Mutating a minibinder against a CdiA tRNA nuclease domain

The target is a tRNA nuclease CdiA C-terminal domain-containing protein from Pseudomonadota.

Target sequence, possibly a single domain of the protein: MFNSGSDGAKGNVNVEPGATPDANEVRAGQGLANSGYDVSHQPTANSQGVPGVRTADLSINGVGQVDVYTPETTNPTAIARSIEKKFDPGNGVLVQANLSNSDMSSIAARTWGKTNGSNFNVLFFQDSSGTIYRFDRPVGGK

Starting binder sequence: SMTLKELYKIVAKEVAKLAKKHGYKEIKSDEEKMVLIFKNKDNILYVLRRKGDKGSIILFNKKLAKEIEKFLKKELTKEDIKKIKIYNFN

The two are predicted to dock like this:
């Protein structure tokens, strides 16, 4: 678990032309920036006018394409199942939920066991205070 | 009762004034899409983004949020205020 940027070294938030982030997505982007990431809110594939091209909610420099997920539950099993359905379109998901470190670790471990063949390699969590927690897919992960 | 577009024009003008007073700079304004975005060195302010029949004001500044709330309560009817949600995450 990794948390950065609290020493005043904030990243930047960019809003790409055509992007219309909702409140949860804006909170995610600002939280990531507060942790030192440079982040862009991206438009949907439909607003880009290119059928079949998929973009995530966020582009994060040094990380890639990340979707924002705000579950209606704090049940770790249910959250993990939902993450498994969201491996497309990219590199990760940011989960907005108040979870214990144990629950976040459990969700991440289960996720890594299921990502075979995908580019999905990062999980972020964001609690209600805005704090970002990061879990990376292990090198040689299964 | 105002349309969301009429409401946006009134609210966006005052929010822009207040945002500038608080050191924010405009980075995007599109009246047709009802989008207004301001930014300072610390955070972003996303104003009255249209979503269905409702608008949103999304910000990370307690003082500015309170000033916007006071404006809405003084200048709009209860019916029109219900069309706008303020998300202050600070």
């Amino acid at each position: 678990m990794f948390n950065s940027g609290s020493d005043g070294a904030k990243g930047n938030v960019n809003v790409e032309p055509g992007a219309t982030p909702d409140a949860n997505e804006v909170r995610a982007g600002q939280g990531l920036a507060n942790s030192g990431y440079d982040v862009s809110h991206q438009p949907t594939a439909n607003s880009q006018g290119v059928p079949g091209v998929r973009t995530a909610d966020l582009s994060i420099n040094g990380v890639g394409q990340v979707d924002v997920y705000t579950p209606e539950t704090t049940n770790p099993t249910a959250i993990a199942r939902s993450i498994e359905k969201k491996f497309d379109p990219g590199n990760g998901v940011l989960v907005q939920a108040n979870l214990s470190n144990s629950d976040m670790s459990s969700i991440a471990a289960r996720t890594w066991g299921k990502t075979n063949g995908s580019n999905f390699n990062v999980l972020f969590f964001q609690d209600s205070s805005g704090t970002i927690y990061r879990f990376d897919r292990p090198v040689g992960g299964k | 009762s105002m349309t969301l577009k009429e409401l946006y024009k009134i609210v966006a003008k005052e929010v822009a004034k207040l945002a500038k007073k608080h050191g924010y700079k405009e980075i995007k304004s599109d009246e047709e899409k009802m989008v207004l975005i301001f930014k300072n060195k610390d955070n972003i302010l996303y104003v009255l983004r249209r979503k269905g029949d409702k608008g949103s004001i999304i910000l990370f500044n307690k003082k500015l949020a309170k000033e916007i709330e006071k404006f809405l309560k003084k200048e709009l009817t209860k019916e029109d205020i219900k069309k706008i949600k303020i998300y202050n995450f600070n």

All structures and binding changes described here are computational predictions, not experimental observations.

The first variant is R49K. The binder's Arg49, on its third strand, hydrogen-bonds to the backbone of target Thr20 and Pro21 and lies against that loop as far as Asp22. The predicted consequence for complex formation is a large loss. The model cannot place this variant reliably on the target. Lysine keeps the positive charge, so the loop probably needs arginine's longer reach and its flat guanidinium group, which can donate hydrogen bonds in several directions.

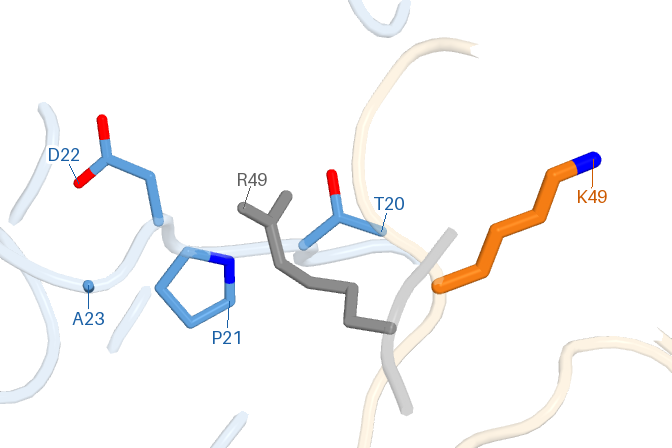
R49K beside target Thr20, Pro21, Asp22 and Ala23, with the old side chain in gray, the new one in orange and target residues in blue. Only one of the repeated predictions is pictured each time, with dashes for its possible hydrogen bonds; a bond that most other predictions lack is treated as absent in the text.

I58R changes a fourth-strand isoleucine that rests on Ala23 and Val26 of a target helix. The change sharply decreases the binder's predicted affinity. Again there is no dependable model of the complex. A long, charged side chain is likely a poor substitute for a compact one on this nonpolar patch.

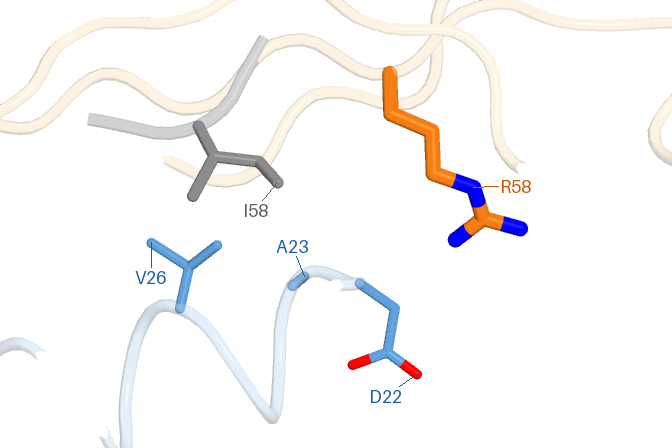
I58R laid onto the earlier design's pose, near target Asp22, Ala23 and Val26.

Y46E+R49Q replaces the binder's Tyr46, which leans on target Pro21, along with the loop-binding Arg49. The predicted verdict is a badly impaired binder. With the binding arrangement uncertain, there are no new contacts to interpret. Losing Arg49 could be explanation enough, given R49K, so we learn little about glutamate at position 46.

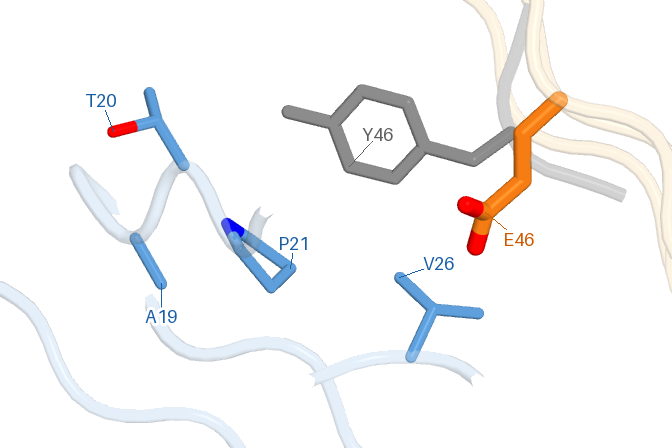
Y46E laid onto the earlier design's pose, near target Ala19, Thr20, Pro21 and Val26.

K28M+Y46V pairs another replacement of Tyr46 with a mutation of the binder's Lys28, a first-strand residue that grazes target Pro17 and Gly18. For this variant, the modelled strength of binding grows substantially, and it becomes the current lead. Met28 only brushes target Val15 and Ala19, and Val46 only brushes Pro21 and Val26. Elsewhere, the binder's Ile44 reaches target Val26 and Ile58 reaches Asp22, while Asp42 gives up a salt bridge to target Lys10. Removing a bulky ring and a charge may let the surfaces settle together, but neither mutation can be credited separately.

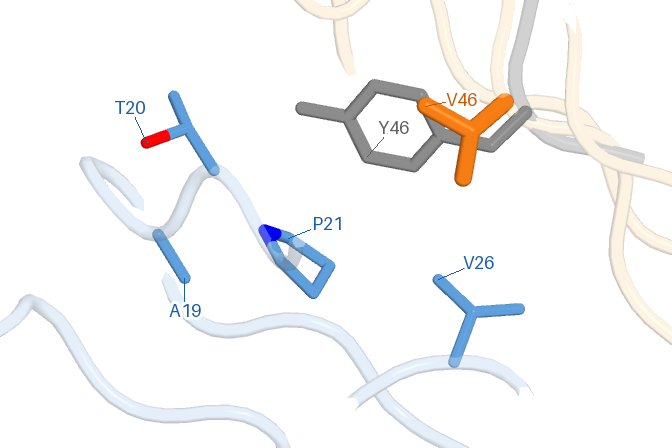
Y46V with target Ala19, Thr20, Pro21 and Val26.

D53N alters a binder loop residue that has no lasting contact with the target. The short version is likely no change in predicted binding. Asn53 also stays clear of the target, which may be why the charge matters little. The current lead stands.

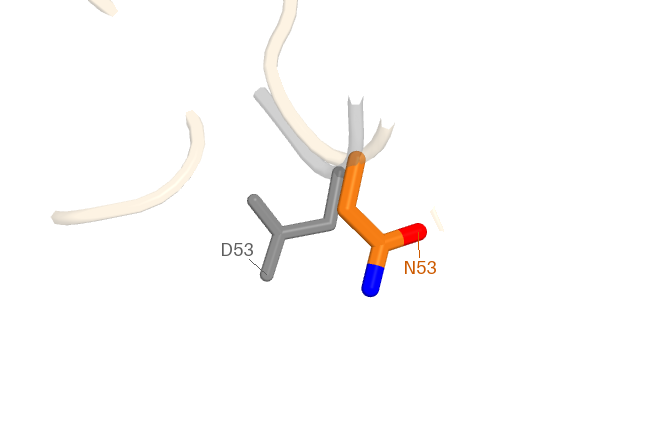
D53N, with no target residue close enough to draw.

M28V+K39V changes the binder's Met28, in light contact with target Val15 and Ala19, and its second-strand Lys39, which hydrogen-bonds to target Asn12 and the backbone of Val13. The computed effect on complex formation is a heavy loss. Val39 makes neither bond, and Val28 just skims target Val15. The binder also shifts, costing Arg49 its bond to the target Thr20 backbone and Ile44 its contact with Val26. A valine side chain cannot hydrogen-bond, making position 39 a plausible cause, though shortening Met28 may contribute.

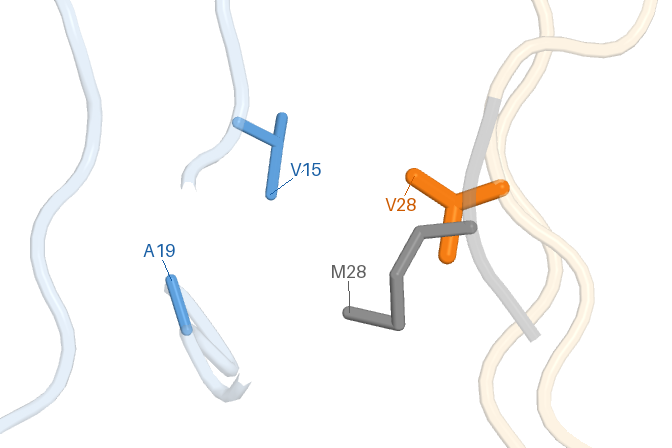
M28V with target Val15 and Ala19.

I44Q mutates a third-strand isoleucine that sits against target Val13 and Val26 and bonds through its backbone to Gln30. The change increases the binder's predicted affinity, and the current lead now carries K28M+I44Q+Y46V. Gln44 lies against target Gln30 and gives up the isoleucine's other interactions, while binder residues Asp42 and Asn43 loosen their hold on Gln30. In exchange, Asn43 hydrogen-bonds to the backbone of target Gly11, and Met28 settles onto Val15 and Pro17. The benefit may therefore come from how a polar residue here lets the rest of the binder sit.

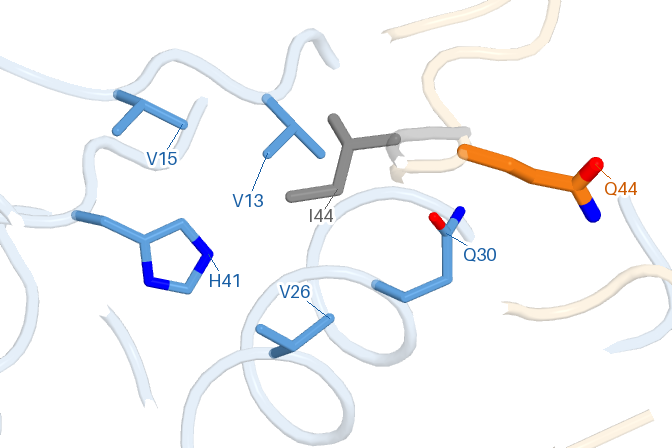
I44Q with target Val13, Val15, Val26, Gln30 and His41.

I58L+F60N changes two binder residues facing the target helix: Ile58, now touching Asp22, Ala23 and Val26, and Phe60, which covers Val26, Arg27 and Gln30. The model's verdict is a much weaker binder. Leu58 loses target Val26, and Asn60 makes only glancing contact with Gln30. The binder's Phe89 picks up Val26, but its Tyr87 leaves Ala23. Poorer packing along the helix is the likely cause, though the two mutations cannot be separated.

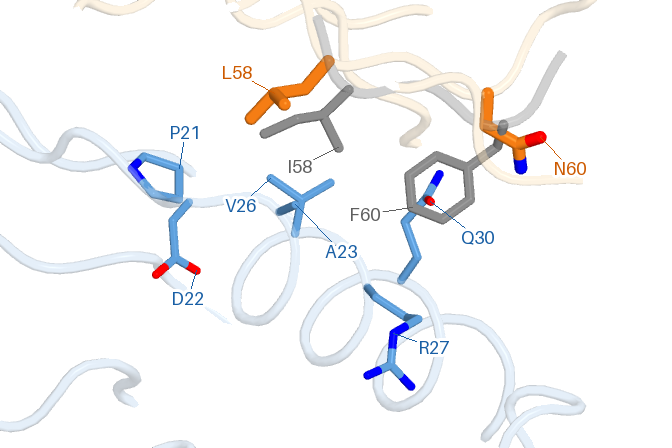
I58L+F60N with target Pro21, Asp22, Ala23, Val26, Arg27 and Gln30.

I37F+I58M enlarges the binder's Ile37, which rests on target Val15, and puts a flexible chain in place of Ile58 on the helix. For this variant, the expected strength of binding shrinks considerably. Phe37 adds target Pro21, and Met58 touches the same residues as before, although the binder's Met28 loses Pro17 and Asn43 stops resting on Val13. These contacts hardly explain so large a drop. Isoleucine's rigid, branched shape may matter at either position.

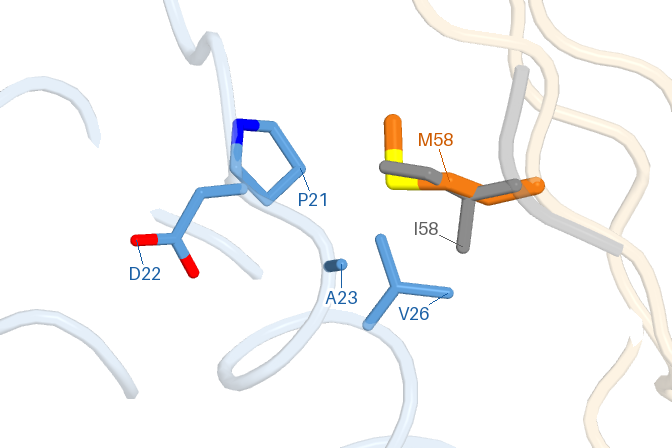
I58M with target Pro21, Asp22, Ala23 and Val26.

D42E+F89Y lengthens the binder's Asp42, now only marginally touching target Lys10 and Gln30, and adds a hydroxyl to Phe89, which lies on target Ala23 and Arg27. In short, predicted binding is about the same. Glu42 remains peripheral, and Tyr89 keeps the phenylalanine's contacts, suggesting that either ring will serve. The current lead is kept.

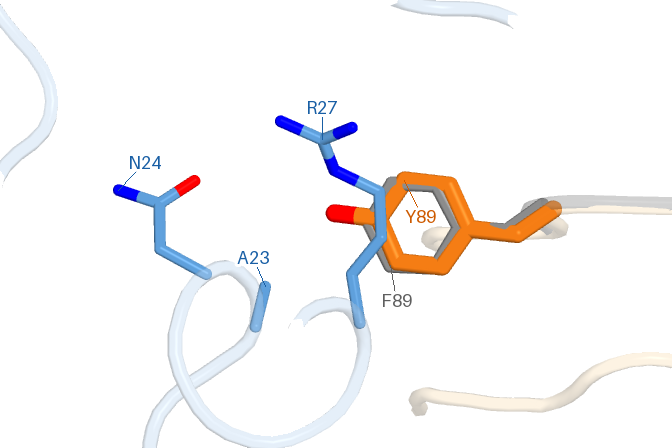
F89Y with target Ala23, Asn24 and Arg27.

Q44L puts a hydrophobic side chain in place of the binder's Gln44, which contacts target Gln30. The predicted consequence for the complex is a loss. Leu44 turns to target Val13 and Val15, and the binder's Asp42 and Asn43 return to Gln30. Meanwhile, Asn43 loses its bond to the target Gly11 backbone and Met28 leaves Pro17. This largely undoes the rearrangement seen with I44Q, supporting the idea that glutamine seats the binder better than either aliphatic residue.

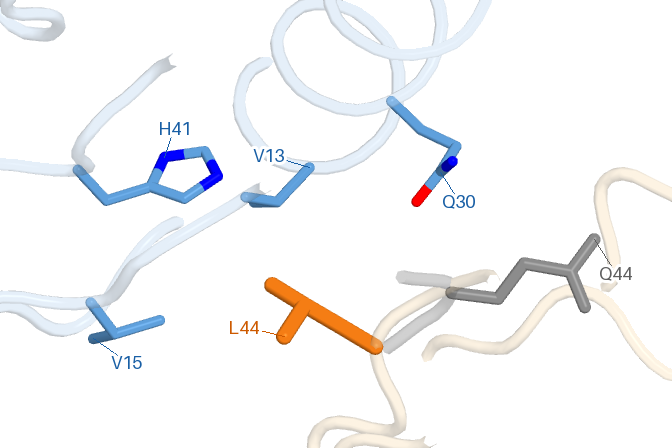
Q44L with target Val13, Val15, Gln30 and His41.

V46L+F71Y changes the binder's Val46 and, in its second helix, Phe71. Neither touches the target consistently in the current lead. The pair leaves computed affinity essentially unaltered and is not carried forward. Both new residues also stay off the target, which probably explains the tolerance, although the binder's Asn43 no longer rests on target Val13.

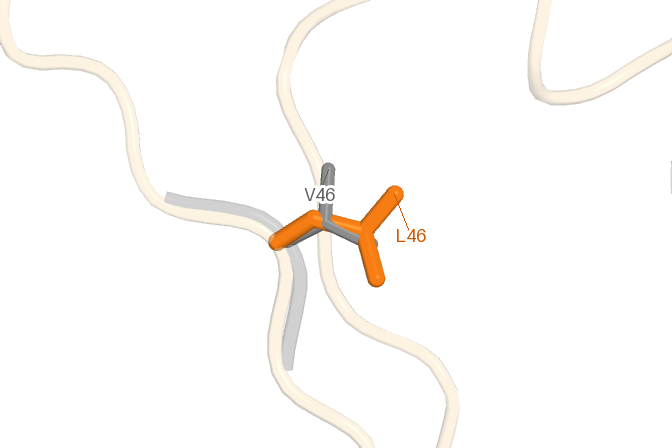
V46L, with no target residue near enough to show.

D42E now appears alone, at the binder loop position that skirts target Lys10 and Gln30. The predicted verdict is an equivalent binder, so Asp42 stays. Glu42 just grazes Gln30 and forms no salt bridge with Lys10. This result also suggests that F89Y was itself close to neutral in the earlier pair.

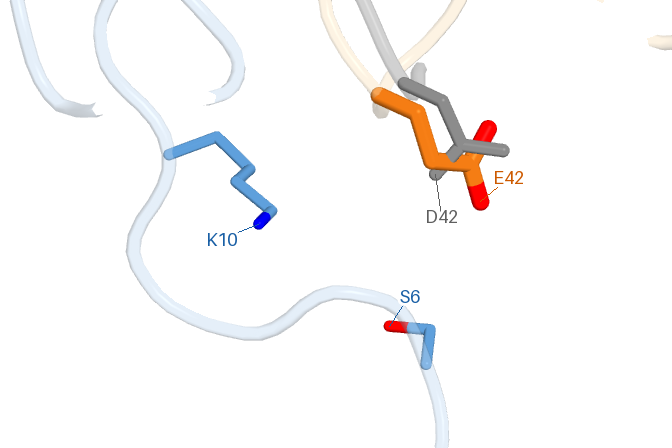
D42E with target Ser6 and Lys10.

I37M+K39T replaces the binder's Ile37, on target Val15, and Lys39, the hydrogen-bond partner of Asn12 and Val13. For this variant, the modelled strength of binding shrinks. Met37 extends to target Thr20 and Pro21, but Thr39 falls out of contact. The binder's Met28 also loses Val15 and Pro17, and Asn43 loses its bond to Gly11. Threonine, like valine, is probably too short to do the lysine's job, though its effect is not isolated.

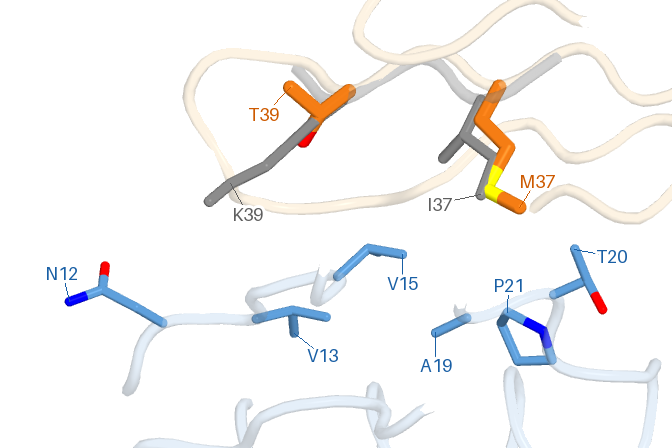
I37M+K39T with target Asn12, Val13, Val15, Ala19, Thr20 and Pro21.

F60Q+Y87F removes the binder's ring from target Val26, Arg27 and Gln30 and takes the hydroxyl off Tyr87, which sits on target Ala23. The short version is little change in expected binding, and the current lead stays. Gln60 makes only faint contact with Gln30, while Phe87 holds on to Ala23. The binder's Phe89 trades Ala23 for Val26, perhaps compensating, and Arg49 loses its bond to the target Pro21 backbone. Phe60 thus seems replaceable here, which casts more suspicion on I58L in the earlier pair without proving it responsible.

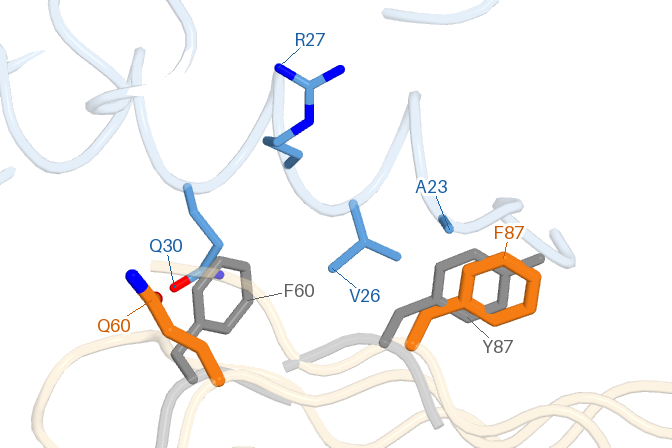
F60Q+Y87F with target Ala23, Val26, Arg27 and Gln30.

L48V shortens a third-strand binder residue that does not regularly meet the target. The computed effect on complex formation is no real difference, so Leu48 is retained. Val48 is likewise out of contact, and the binder's Met28 slips off target Val15 at no evident cost. Neighboring side chains on a strand point in opposite directions, which may explain this tolerance right beside Arg49.

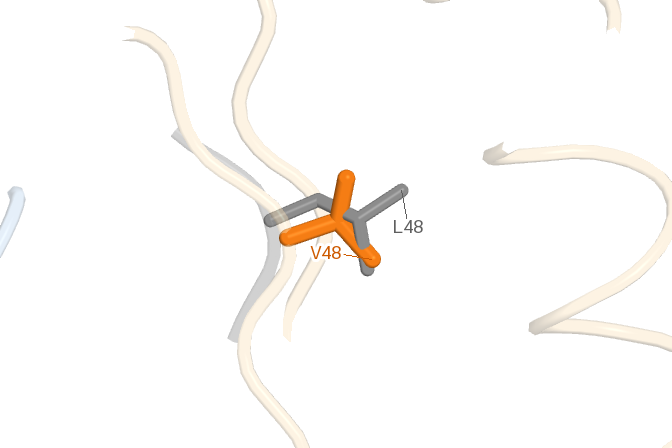
L48V, with no target residue within drawing range.

V35I+F89E enlarges the binder's Val35, which touches target Thr20, and puts an acid in place of Phe89 on target Ala23 and Arg27. Together, the changes decrease predicted affinity. Ile35 keeps Thr20, whereas Glu89 disengages and forms no stable salt bridge with Arg27. Since tyrosine was tolerated, loss of the ring is the likelier cause, although V35I is not tested alone.

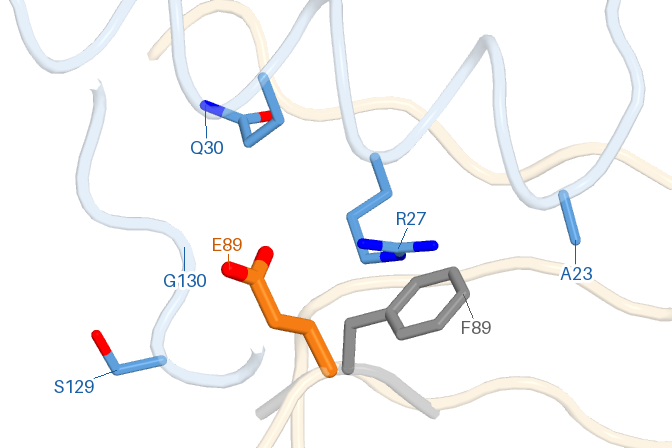
F89E with target Ala23, Arg27, Gln30, Ser129 and Gly130.

The best design overall is K28M+I44Q+Y46V. It is predicted to bind far better than the starting design, and its interface is modelled with confidence.

Final binder sequence: SMTLKELYKIVAKEVAKLAKKHGYKEIMSDEEKMVLIFKNKDNQLVVLRRKGDKGSIILFNKKLAKEIEKFLKKELTKEDIKKIKIYNFN

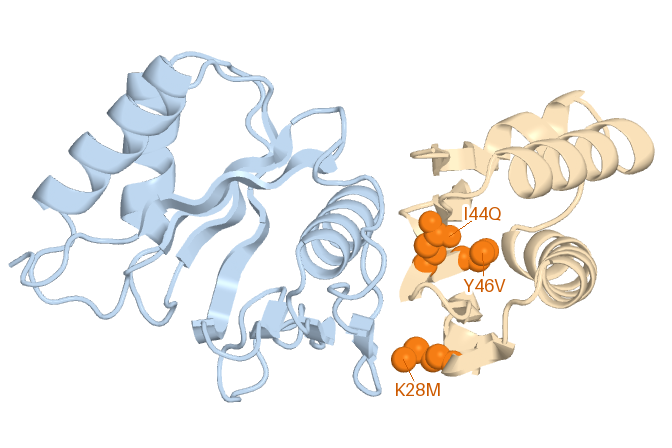
The whole final complex, with the target in pale blue, the binder in pale orange and side chains that differ from the start as orange spheres.

The predictions favor a binder that holds three neighboring parts of this target. At the target's Thr20 to Asp22 loop, they favor arginine at binder position 49 for backbone hydrogen bonds, and even lysine is a poor substitute. On the target helix, they favor isoleucine at 58 against Ala23 and Val26, an aromatic ring at 87 and 89, and glutamine at 44 beside Gln30. Phe60 also covers this helix but appears less essential. Along the target's Gly11 to Pro17 stretch, they favor the hydrogen bonds of binder residues Lys39 and Asn43, with nonpolar contact from Met28 and Ile37.

Valine or leucine suits binder position 46, although the predicted gain over tyrosine is shared with K28M, and conservative changes at 42, 48, 53 and 71 make little difference. The predictions argue against arginine at 58 and aliphatic residues at 44. Less firmly, because the evidence comes from paired mutations, they disfavor leucine or methionine at 58, short side chains at 39, larger ones at 37 and an acid at 89.